# Mutating a helical minibinder against an OmpA-like domain

The target is an OmpA-like domain-containing protein from Chryseobacterium ginsenosidimutans, and the sequence here may be just one domain of it. The site is a largely helical surface where leucine and methionine side chains lie among polar residues, with loops alongside.

Target sequence: MNVGEASQIASLAKGIDKKDPTLLDKEKWFTIENLYFETDSEKLKPGSEAQLDNIAKLLTAYPTLKLKLGGYTDNTGNEESNKTLSNLRAQSAKLYLMNLGIAADRIEAEGYGSQFPVCAENDTDECKAQNRRIAVRVLSW

Starting binder, 66 residues: DDVKEAAEILEKIIKSIDDEEARKKFEKDFKKLKKKVKKAVKSGDADEKQKVFRSIYRMFEAARKQ

All structures are predicted, and every effect on binding is computed from them rather than measured.

The binder starts out using helices 1 and 3. On helix 1, D2 sits against target M98 and A104, E5 forms a salt bridge with target K94, and I9 lies across target Q91, K94 and L95. On helix 3, F53, Y57 and F60 gather around target L95, while R64 pairs with target E49. Each variant is made from, and compared with, the best design so far, called the reference.

## 1. Y57N

Y57N ranks about level with the starting design, which remains the reference. The helix 3 tyrosine lies against target L95, Y96 and N99, whereas asparagine reaches only N99 and hydrogen-bonds to it. Elsewhere, binder I13 gains contact with target S92 and binder S16 hydrogen-bonds to target E42, while binder F53 loses target L95 and binder F60 loses target S92. The gains plausibly offset the losses.

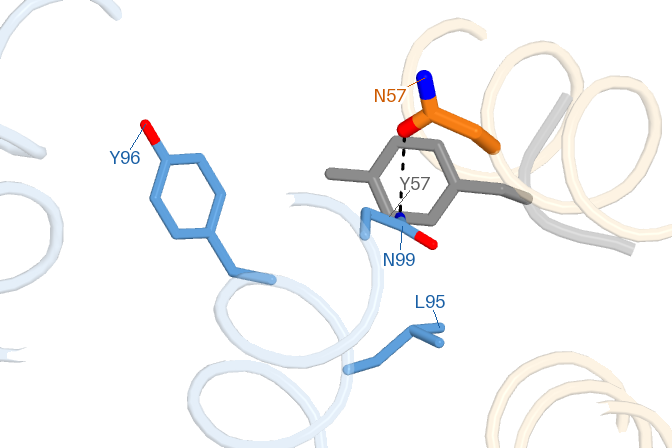
Y57N beside target L95, Y96 and N99, with the old side chain gray, the new one orange and target residues blue. Dashes in these pictures mark polar contacts in a single prediction; a bond that most other predictions lack is treated as absent in the text.

## 2. D2N and D18K

With D2N and D18K, the modelled interface improves, and both are carried forward. On helix 1, N2 keeps the aspartate's contact with target M98 and its hydrogen bond to the A104 backbone, shifts its packing from A104 to A103, and adds a hydrogen bond to the target I102 backbone. An amide can donate as well as accept hydrogen bonds, which may suit this loop. In a binder loop, K18 grazes target D40, where D18 had no lasting contact. Either mutation could contribute.

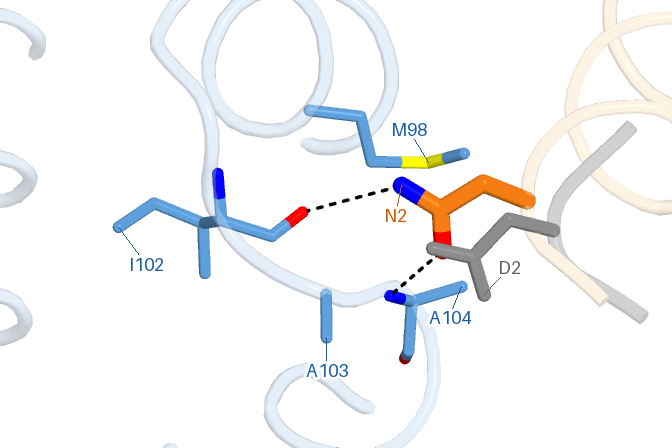
D2N with target M98, I102, A103 and A104.

## 3. N2L

N2L underperforms badly in silico, so asparagine stays. The variant cannot be placed reliably on the target, leaving no new contacts to interpret. Leucine might seem a good neighbour for target M98, but its side chain cannot hydrogen-bond. Since both aspartate and asparagine engage the target backbone at A104, this position probably prefers a small polar group.

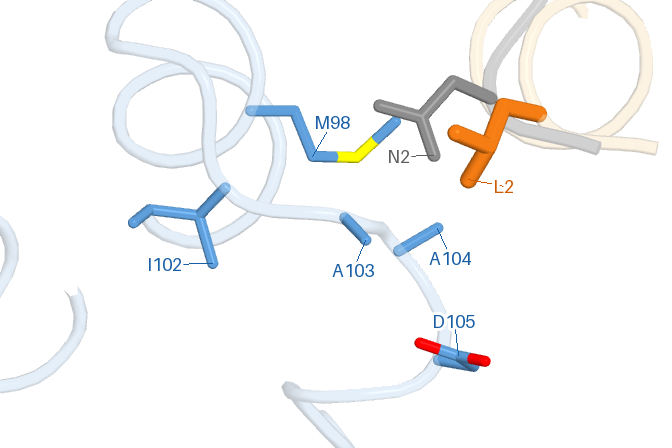
N2L, laid onto the reference pose, with target M98, I102, A103, A104 and D105.

## 4. E21K, I56T and R64L

The combination of E21K, I56T and R64L ranks far worse and is dropped. On helix 3, L64 only brushes target E42 and K43, in place of arginine's salt bridge to target E49. The backbone hydrogen bond from binder Q66 to target K43 also disappears. Binder positions 21 and 56 have no persistent target contact before or after, though a polar threonine at 56 could disturb the binder's own packing. No single mutation can be blamed.

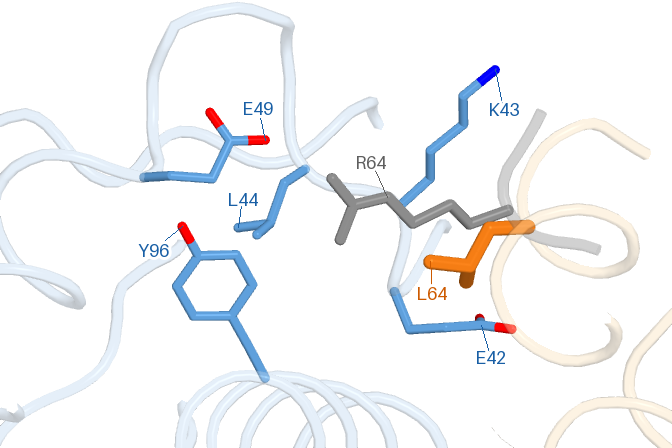
R64L with target E42, K43, L44, E49 and Y96.

## 5. F60M

The modelled interface deteriorates sharply with F60M, and the reference is kept. The helix 3 phenylalanine rests on target S92 and L95; with methionine, no trustworthy binding arrangement emerges. Methionine is also hydrophobic, so the likely difference is shape, with a flexible chain standing in poorly for a broad, rigid ring.

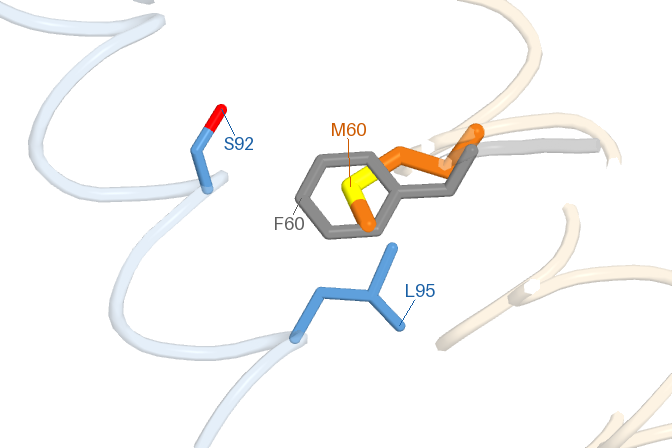
F60M beside target S92 and L95.

## 6. F53L

F53L ranks far worse than the reference and is not retained. On helix 3, F53 covers target L95, M98 and N99, whereas the leucine variant has no dependable docked position. The smaller side chain probably cannot span the hydrophobic patch formed by target L95 and M98.

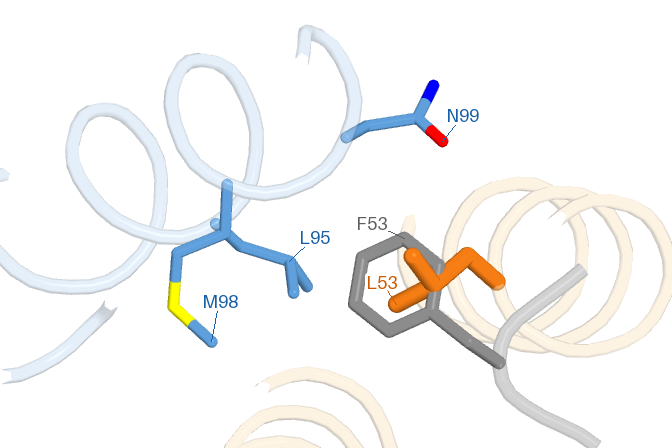
F53L with target L95, M98 and N99.

## 7. R54N

R54N outperforms the reference in silico and is carried forward. Neither residue at this helix 3 position holds a contact with the target, so the contacts do not explain the gain. The variant even loses the salt bridge from binder R64 to target E49 and the backbone hydrogen bond from binder Q66 to target K43. Those interactions therefore look dispensable, which makes their loss a doubtful explanation for variant 4.

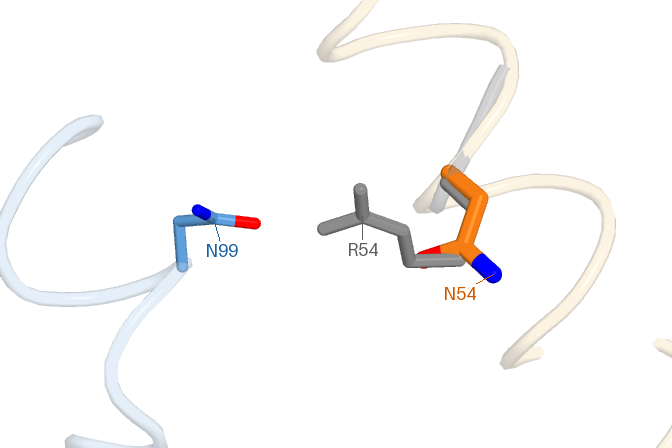
R54N shown with target N99.

## 8. E8R, K12L and E61R

Together, E8R, K12L and E61R rank better, and all three enter the reference. On helix 1, E8 had no stable target partner, but R8 hydrogen-bonds to target Q91, despite coming near the like charge of target K94. L12 lightly touches target L88 and Q91, as the lysine did, and now N87 too. Position 61 on helix 3 stays out of contact. The new hydrogen bond is an appealing explanation, but the mutations are not tested separately.

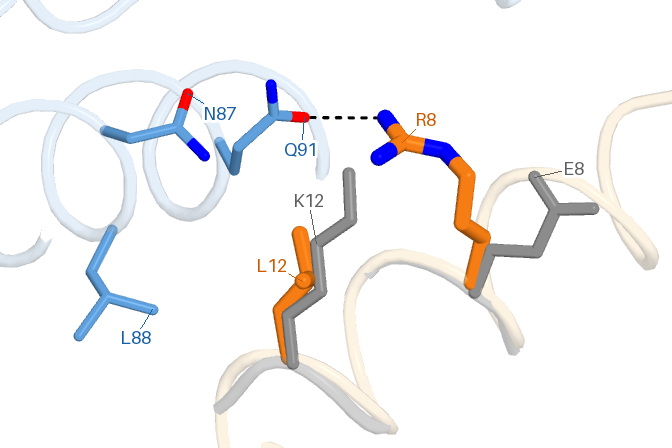
K12L and E8R with target N87, L88 and Q91.

## 9. K42A and R64Q

K42A with R64Q leaves the ranking essentially unchanged, and neither is adopted. Binder position 42, on helix 2, does not engage the target as lysine or alanine. In the current reference, R64 leans on target E42, while glutamine just skims target E42, K43 and S92. Loosening this edge of the interface appears to cost little.

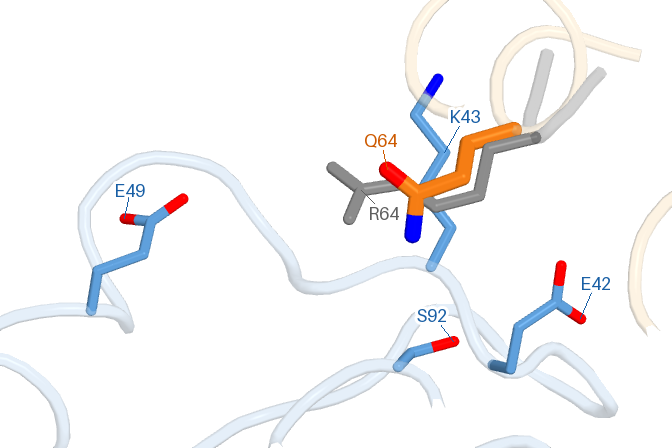
R64Q with target E42, K43, E49 and S92.

## 10. R64Q

On its own, R64Q ranks about the same as the reference, so arginine remains. Packing against target E42 again gives way to glancing contacts with target E42, K43 and S92. This suggests that K42A was not masking a real effect, and that binder position 64 needs no positive charge in this background.

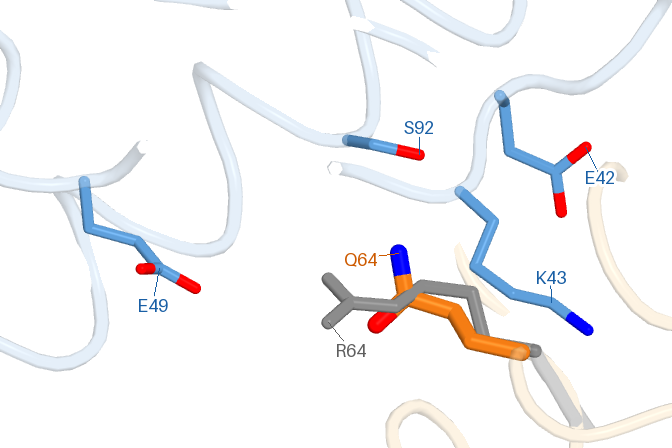
The single mutation R64Q beside target E42, K43, E49 and S92.

## 11. S16A and K34Q

The modelled interface holds steady with S16A and K34Q, and the reference stands. On helix 1, alanine sits against target L88 just as serine does, so the hydroxyl seems unnecessary beside this nonpolar side chain. Position 34 on helix 2 makes no sustained target contact with either residue.

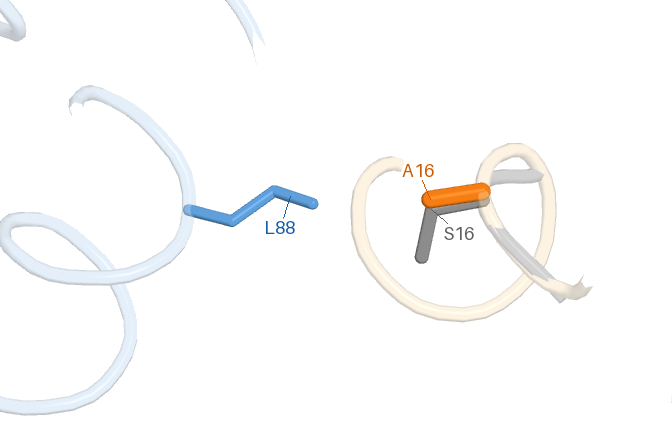
S16A beside target L88.

## 12. I9V, Y57R and R64V

The variant carrying I9V, Y57R and R64V underperforms by a wide margin in silico and is discarded. Its placement is too uncertain to read contacts from. In the reference, I9 meets target Q91, K94 and L95, Y57 meets target L95, Y96 and N99, and R64 meets target E42. Shortening I9 while putting a charge at 57 could weaken the hydrophobic cover over target L95 from both helices. Positions 57 and 64 have each tolerated another substitution, but that does not establish I9V as the cause.

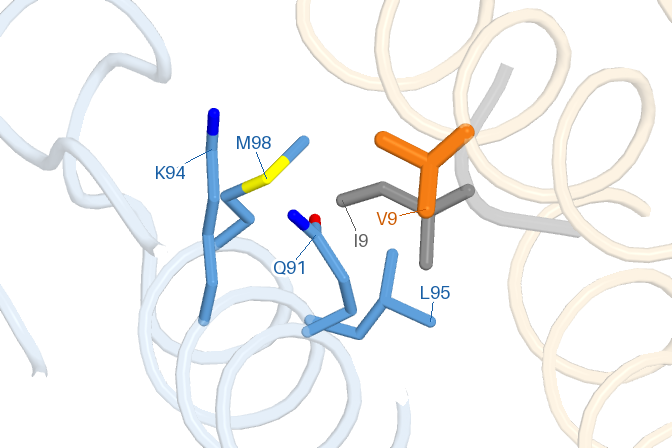
I9V with target Q91, K94, L95 and M98.

## 13. K34Q

K34Q alone performs on a par with the reference in silico and is not kept. Neither lysine nor glutamine at this helix 2 position engages the target. Read alongside variant 11, this suggests that S16A is also close to neutral.

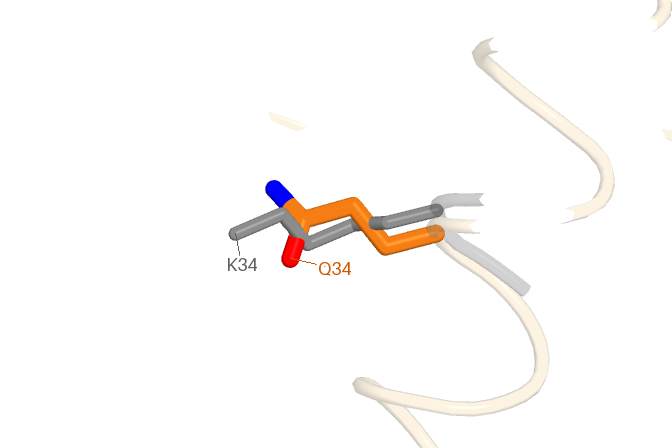
K34Q, with no target residue near enough to be drawn.

## 14. F53L, F60V and R64K

With F53L, F60V and R64K, all on helix 3, the modelled interface deteriorates, and the reference is unchanged. L53 loses the ring's contacts with target L95, M98 and N99, and V60 keeps target L95 but loses S92. K64 trades packing against target E42 for a backbone hydrogen bond to target K43. Binder Y57 leaves target Y96 and hydrogen-bonds to the backbone of target L95 and N99.

Reduced aromatic coverage is the likely cost, consistent with variants 5 and 6. The drop is milder than for F53L alone, but both the reference and the accompanying mutations differ, so the reason is unclear.

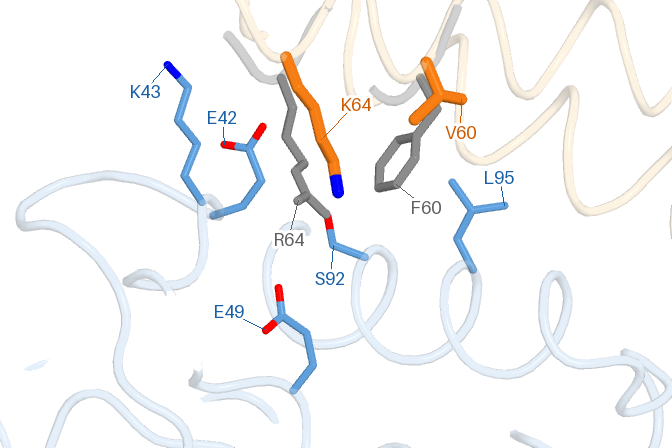
R64K and F60V with target E42, K43, E49, S92 and L95.

## 15. K32R and E48L

K32R and E48L make no appreciable difference to the ranking and are left out. Position 32 on helix 2 and position 48 on helix 3 lack lasting target contacts before and after, which probably explains why a conservative swap and the loss of a charge are tolerated together.

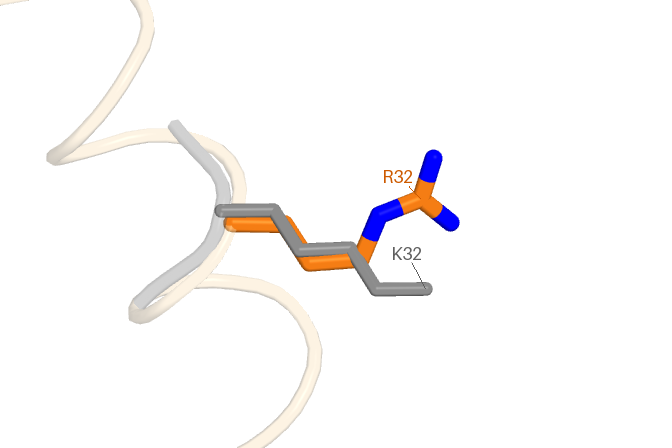
K32R, with no target residue within drawing range.

## 16. E48L

By itself, E48L roughly matches the reference in silico, so glutamate stays. Leucine finds no target partner here, and neither does the glutamate it replaces. Added hydrophobicity seems to offer nothing where there is no target surface to bury it against.

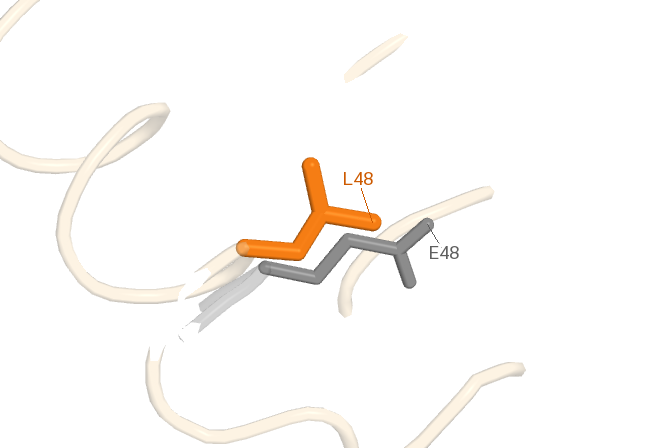
E48L, with no target residue close enough to show.

## The final design and what the target wants

The best design is variant 8, which carries D2N, E8R, K12L, D18K, R54N and E61R. It ranks far better than the start, and its interface is predicted with confidence.

Final sequence: DNVKEAARILELIIKSIKDEEARKKFEKDFKKLKKKVKKAVKSGDADEKQKVFNSIYRMFRAARKQ

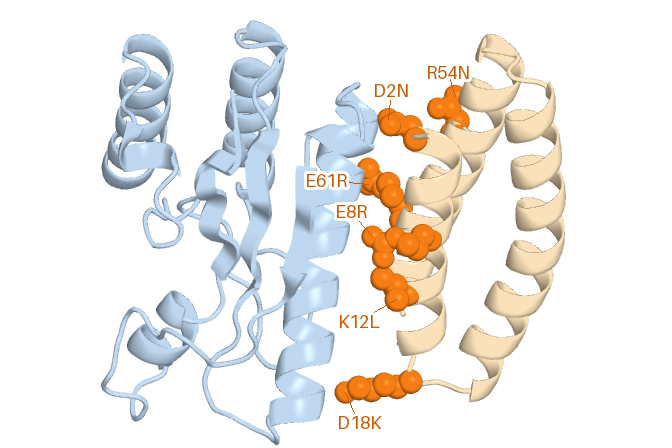
The whole final complex, with the target pale blue, the binder pale orange and side chains that differ from the start as orange spheres.

The predictions favor a hydrophobic centre around target L95 and M98, covered by binder I9, F53, Y57 and F60. Phenylalanine is preferred at 53 and 60, where every tested replacement ranks worse despite being hydrophobic. Position 57 is more forgiving, accepting either tyrosine packing or an asparagine hydrogen bond to target N99. Isoleucine is the prudent choice at 9, though it is never mutated alone.

Around that centre, the models favor a small polar residue at binder position 2, with asparagine engaging the target backbone at I102 and A104. On helix 1, E5 pairs with target K94, R8 hydrogen-bonds to target Q91, and I13 and a small residue at 16 rest against target L88, although their individual contributions are not isolated. At the edge, binder position 64 accepts arginine or glutamine, and a salt bridge to target E49 appears optional.

The predictions argue against leucine at binder position 2 and against trading either phenylalanine for a smaller or more flexible side chain. Mutations away from the interface are often neutral, but R54N shows that a residue without direct contact can still shift the computed outcome.